# Designing an antibody Fv against MW0995

The target is UPF0358 protein MW0995 from Staphylococcus aureus.

Target sequence: MAKQATMKNAALKQLTKDADEILHLIKVQLDNLTLPSCPLYEEVLDTQMFGLQKEVDFAVKLGLVDREDGKQIMLRLEKELSKLHEAFTLV

Starting Fv, numbered sequentially along each chain: VH: QVQLQQWGAGLLKPSETLSLTCAVYGGSIEYYFWSWIRQPPGKGLEWIGEIFLPIHKNYNPSLKSRVTMSVDTSKNQFSLKVSSVTAADTAVYFCARDMDEEDGEEVWGKGTTVTVSS VL: QSVLTQPPSASGTPGQRVSISCSGSSSNIGSNDVWWYQQLPGTAPKLLIFENDKRPSGVPDRFSGSKSGTSASLAISGLRSEDEADYYCAATESSDDSTVFGTGTKVTVL

The two are predicted to dock like this:
């Protein structure tokens, strides 16, 4: 719509693409649970989640992304990550 | 070049549900904002709502209680439903891709006429 | 929902300049950029101006937009017969993030 709205739409588009990359990593791990748990892989996922949260926080602080939209980006990933953490704790 | 093809039932009785579909050709439906706009005969444009996949939906507050928009990524389509229609819902309905900074274009469908009988 | 007010009609002869006003409030035009649409008879609207004064590729530079306070204006210089159409302004309404359209102006070329 407006130039500011155009940049807001672009910011949400880029954050969603970044989130989908992490989501793909989580889903690949969920599909391959027969592999031994790897502390390095969990550290990589935790680092990716932290980085994305910082990107979202930055965009919200600048008014490029609404707070609720930023929350939904992270919540979608957190739901899938919780499935992965539960899968690792099962015998 | 992105193109939109739209369709749906053109004649409805009061209280039925309006259902329209917009197919996207020449580009992906993912990571764009998609809108529905309507125009009653001889009148101006009215924005119905917009959707950006599971992150964002926003509807015209005067229509919000009756409107649902959805996306089917497997078919590269998005859809509009308006429940409990009346004669006031008679209009030409347009689907659109909101302007994208990368290609600088806003893309509109050709419109679908919906008539609600009295 | 709020609405942006436009004159119902405007006219000019070929070559003249025609201006169309769009009046809103602090919560829409006063806070957000203005977009303009051209609707030729029997067709879908086409984006003509975005972000107050910018033209998409393919829109002639005889179309120009401006905004001041809670009002905006579209100017058509060098009026041509193909400019005969309906014109709508639009802006985001900050209270609910909806898009509101103007009431529309029919431009007639005499």

All structures and binding outcomes here are computed, not measured.

## VL T92W and VL T99V

Q: Does this mutant bind better or worse than the starting design, our initial template?

A: Neither; predicted binding is about the same. In CDR-L3, Trp92 reaches target Lys3 and Gln4, where threonine makes no steady contact, and Val99 adds target Ala2 to its contact with Met1. The extra packing brings no evident gain, so the template stays.

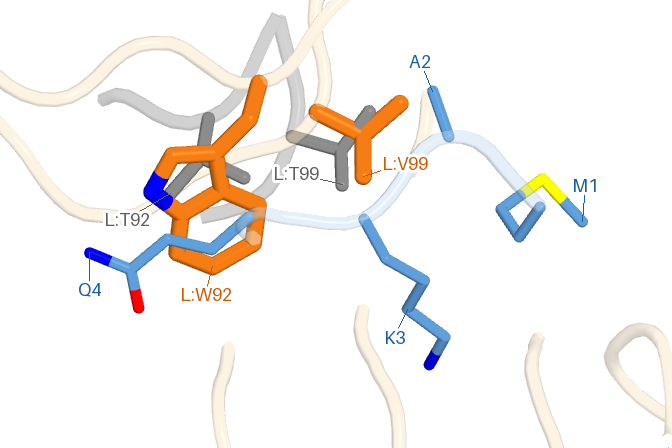
VL T92W and T99V near target Met1 to Gln4, with old side chains gray, new ones orange and target residues blue. Only one of the repeated predictions is pictured each time, with dashes for its possible hydrogen bonds; the text counts only contacts that most of the models share.

## VH D98E and VL T92F

Q: What is the binding consequence of VH D98E with VL T92F?

A: Essentially unaltered binding is predicted. Neither original residue holds the target steadily. The longer Glu98 in CDR-H3 hydrogen-bonds to the backbone of target Met1 and Ala2, while VL Phe92 rests against target Lys3 and Gln4. Neither mutation is kept.

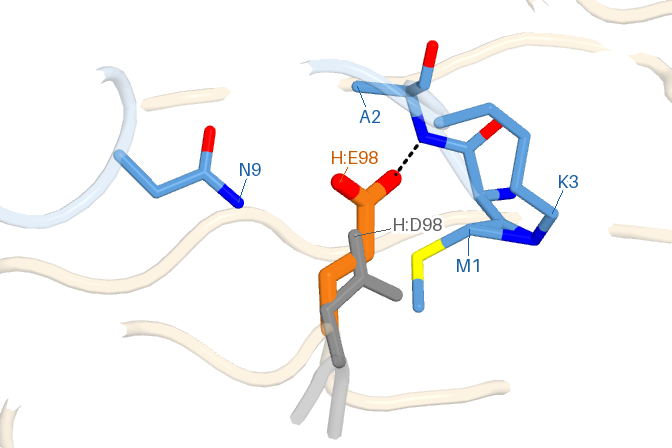
VH D98E with target Met1, Ala2, Lys3 and Asn9.

## VL T92W and VL E93D

Q: Do VL T92W and E93D compromise binding relative to the template?

A: No, the mutant is predicted to match it. VL Trp92 again meets target Lys3 and Gln4, while VL position 93 has no steady partner with either acid. The template stays.

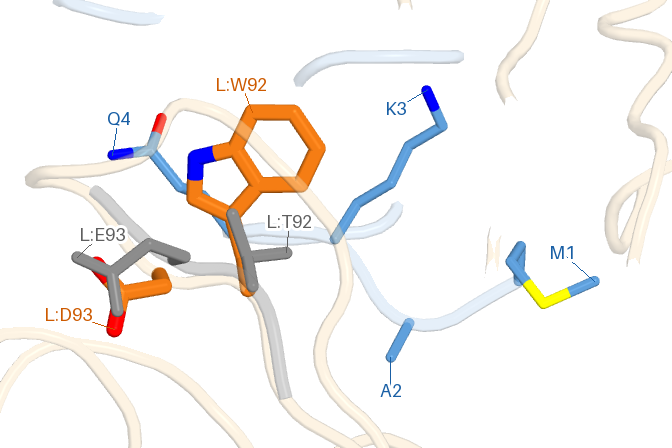
VL T92W and E93D with target Met1 to Gln4.

## VH H56K and VH E102Q

Q: What effect do VH H56K and E102Q have on binding?

A: A favourable one: predicted binding improves. In CDR-H2, His56 hydrogen-bonds to target Asp69, whereas the positive Lys56 forms salt bridges with both Asp66 and Asp69. In CDR-H3, Glu102 only grazes target Lys13, and Gln102 has no steady contact. Either the new charge pairing or the removal of an acid could be responsible. This mutant becomes the template.

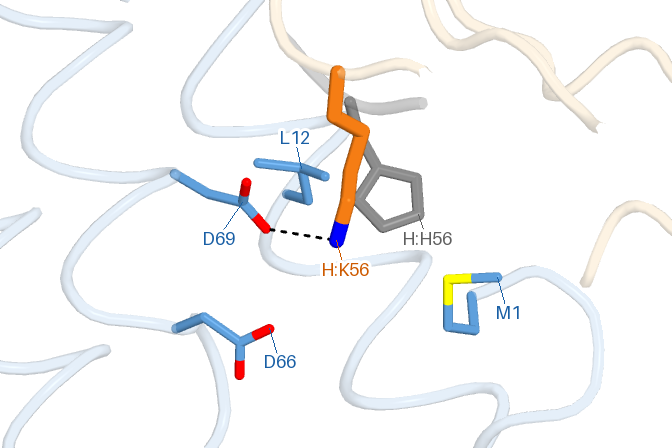
VH H56K with target Leu12, Asp66 and Asp69.

## VH P54D and VL T92F

Q: Should I prioritize VH P54D with VL T92F?

A: Yes, though predicted binding rises only slightly. In CDR-H2, Asp54 keeps proline's packing against target Arg76 and adds a salt bridge to it. VL Phe92 lies against target Lys3 and Gln4, which threonine merely brushes. Complementary charge and fuller packing may each contribute, and both mutations join the template.

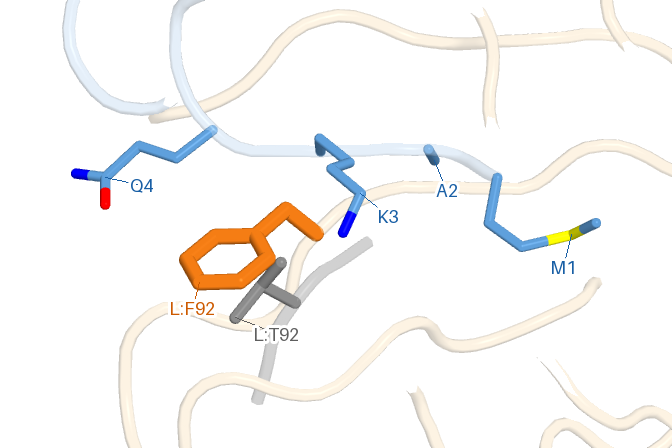
VL T92F with target Met1 to Gln4.

## VH M99L and VL T99N

Q: Does the VH M99L, VL T99N mutant bind better or worse than the template?

A: Neither; it is expected to bind about equally. In CDR-H3, Met99 skims target Met1, while Leu99 hydrogen-bonds to target Lys3 through its backbone. VL Asn99 keeps threonine's packing and hydrogen bond at target Ala2 but loses Met1. The template is unchanged.

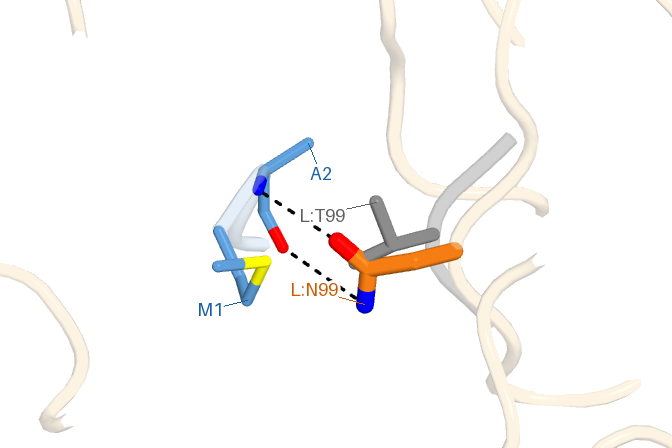
VL T99N with target Met1 and Ala2.

## VH K56H and VL T99N

Q: What do VH K56H and VL T99N mean for binding?

A: Enhanced binding is predicted. The restored VH His56 trades salt bridges with target Asp66 and Asp69 for a hydrogen bond to Asp69, still touching Leu12. VL Asn99 again holds target Ala2, and VL Asp97 no longer sits near the like-charged target Asp66.

The lysine's salt bridges thus appear dispensable. Credit is hard to assign, since replacing this histidine is part of an earlier gain, and VL T99N brings none alongside VH M99L. Both mutations enter the template.

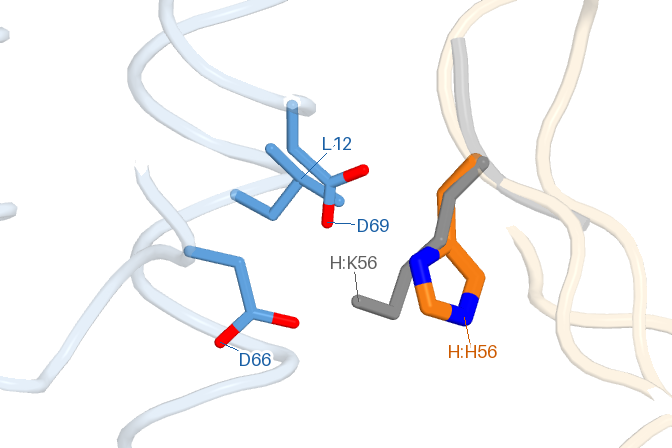
VH K56H with target Leu12, Asp66 and Asp69.

## VH Y31E and VH F33H

Q: Do VH Y31E and F33H compromise binding?

A: Yes, predicted binding is far worse. In CDR-H1, Tyr31 lies along a target helix at Thr16, Lys17 and Asp20, hydrogen-bonding to Asp20. Glu31 replaces all this with a salt bridge to target Lys13. VH His33 exchanges phenylalanine's packing against target Asn9, Leu12 and Lys13 for a hydrogen bond to Asn9 and contact with Gln4. The Fv shifts, suggesting that these polar contacts cannot replace the lost packing. The template stays.

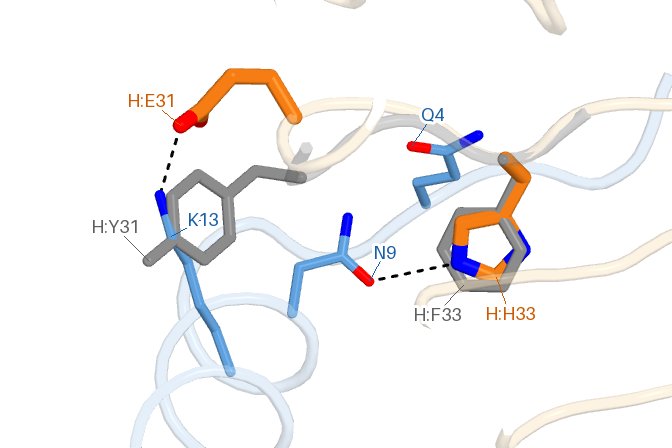
VH Y31E and F33H with target Gln4, Asn9 and Lys13, the old binder overlaid on the new pose.

## VH Y31W and VL F92S

Q: How would you characterise the effect of VH Y31W with VL F92S?

A: Strongly unfavourable: modelled binding suffers greatly. VH Trp31 covers the same helix residues as tyrosine but lacks the hydrogen bond to target Asp20. The small VL Ser92 bonds to the backbone of target Lys3 and Gln4 while losing packing against Lys3. The salt bridge from VH Asp100 to target Lys13 also disappears. Either mutation could be at fault, and neither is kept.

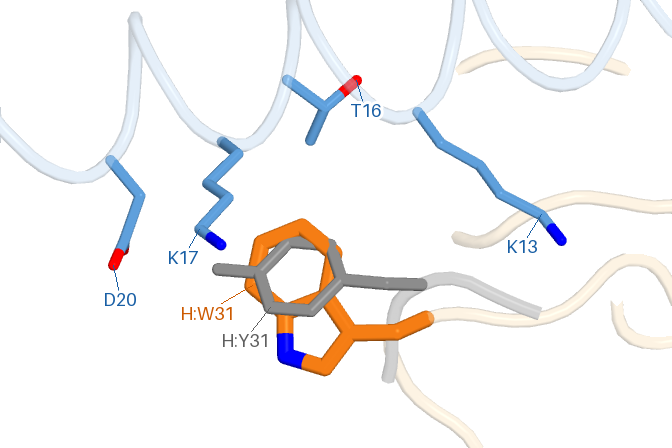
VH Y31W with target Lys13, Thr16, Lys17 and Asp20.

## VH D54V and VL F92N

Q: Does VH D54V with VL F92N deserve priority?

A: Not particularly; predicted binding is about unchanged. VH Val54 gives up the salt bridge to target Arg76 and scarcely reaches it, while VL Asn92 preserves contact with target Lys3 and Gln4. Neither that salt bridge nor the aromatic ring seems essential. The template stays.

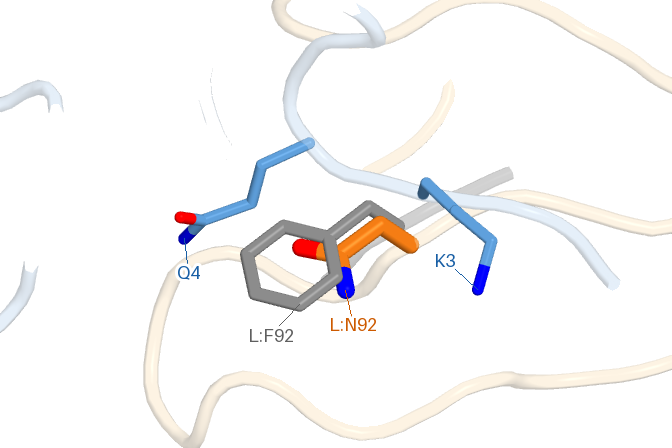
VL F92N with target Lys3 and Gln4.

## VH Y31W and VH D98I

Q: Does the VH Y31W, D98I mutant bind better or worse than the template?

A: Much worse; predicted binding drops sharply. VH Trp31 again lies on the helix without bonding to target Asp20, and VH Ile98 loses aspartate's contact with target Met1. The Fv moves, parting VH Ser35 and Ile37 from that methionine too. Suspicion of Y31W grows, although it is not isolated. Both mutations are dropped.

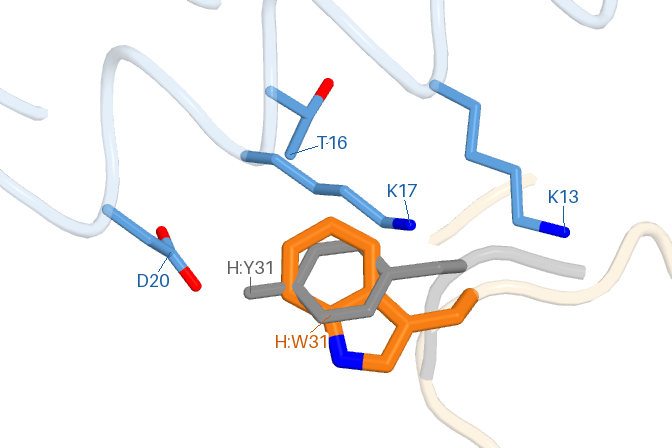
VH Y31W beside target Lys13, Thr16, Lys17 and Asp20.

## VL F92W and VL N99V

Q: What is the binding consequence of VL F92W with N99V?

A: Computed binding is essentially unaltered. VL Trp92 meets target Lys3 and Gln4 as phenylalanine does. VL Val99 loses the hydrogen bond to target Ala2 but gains packing against Met1, perhaps an even exchange. The template is retained.

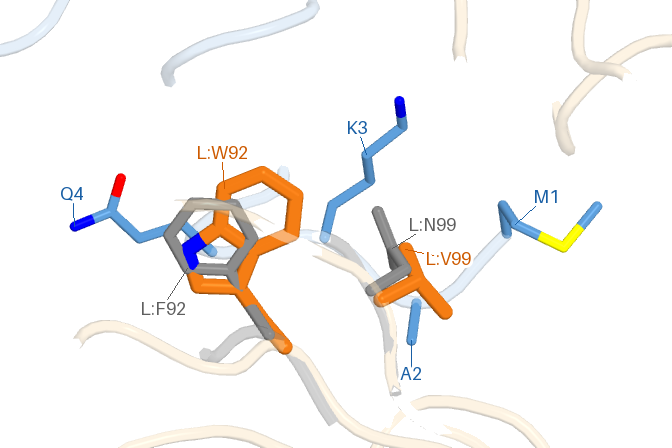
VL F92W and N99V with target Met1 to Gln4.

## VH D98E and VL F92V

Q: Do VH D98E and VL F92V compromise binding?

A: No, the mutant is expected to match the template. VH Glu98 preserves the negative charge and the contact with target Met1. VL Val92 touches target Ala2 and Lys3 instead of Lys3 and Gln4, suggesting an adaptable stretch of target. Neither mutation is carried forward.

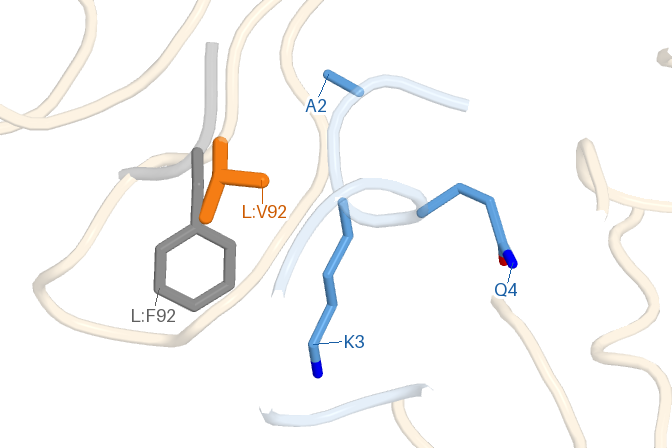
VL F92V with target Ala2, Lys3 and Gln4.

## VH Y31Q and VL N99W

Q: What effect do VH Y31Q and VL N99W have?

A: A very unfavourable one: predicted binding falls steeply. VH Gln31 loses tyrosine's contacts and offers only a backbone hydrogen bond to target Lys13. VL Trp99, possibly too bulky, lets go of target Ala2 and finds no steady partner. The Fv shifts position, and the mutant is set aside.

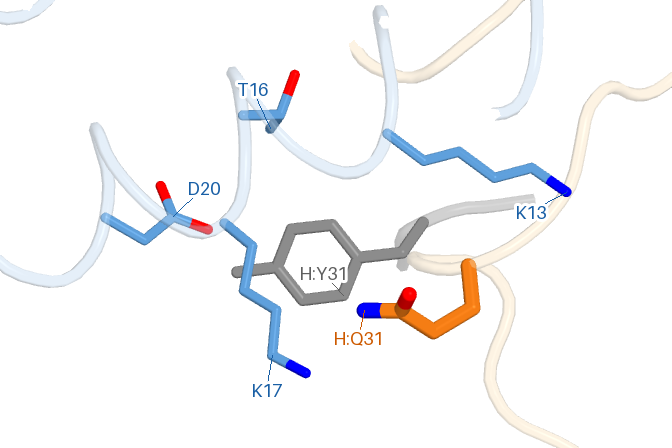
VH Y31Q with target Lys13, Thr16, Lys17 and Asp20.

## What this target wants from a binder

The best design carries VH P54D and E102Q with VL T92F and T99N. It is predicted to bind far better than the start, with a confidently modelled interface.

Final sequence: VH: QVQLQQWGAGLLKPSETLSLTCAVYGGSIEYYFWSWIRQPPGKGLEWIGEIFLDIHKNYNPSLKSRVTMSVDTSKNQFSLKVSSVTAADTAVYFCARDMDEQDGEEVWGKGTTVTVSS VL: QSVLTQPPSASGTPGQRVSISCSGSSSNIGSNDVWWYQQLPGTAPKLLIFENDKRPSGVPDRFSGSKSGTSASLAISGLRSEDEADYYCAAFESSDDSNVFGTGTKVTVL

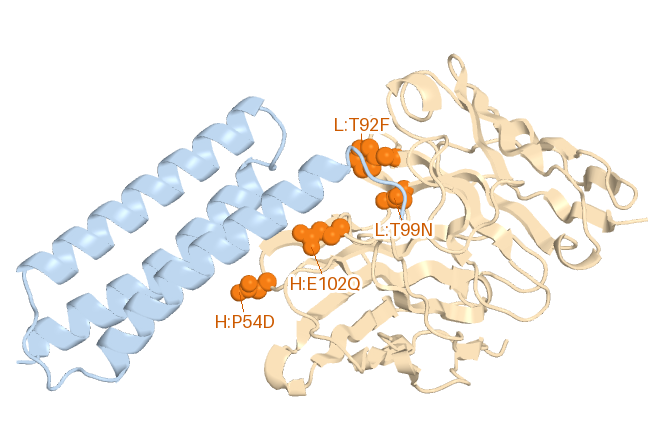
The final complex, with the target pale blue, the binder pale orange and side chains that differ from the start as orange spheres.

The predictions favour aromatic and hydrophobic packing on the target's helices, carried by VH Tyr31, Phe33, Phe52 and Ile55. Tyr31 looks especially valuable, probably because it combines a ring with a hydrogen bond to target Asp20. Around this core, VH His56 bonds to target Asp69, and the acidic VH Asp100 and Glu101 pair with target Lys13. VH Asp54 suits target Arg76 but appears replaceable.

The target's N-terminus sits between the chains, against VL Trp35 and VH Ile37, Asp98 and Trp108. Nearby, the predictions allow more freedom: either acid at VH 98, Phe, Trp, Asn or Val at VL 92, and a modest side chain such as Asn or Val at VL 99.

Above all, they argue against replacing VH Tyr31. VH F33H, VH D98I, VL F92S and VL N99W also warrant caution, though each appears only alongside a Tyr31 mutation, so its own cost is unknown.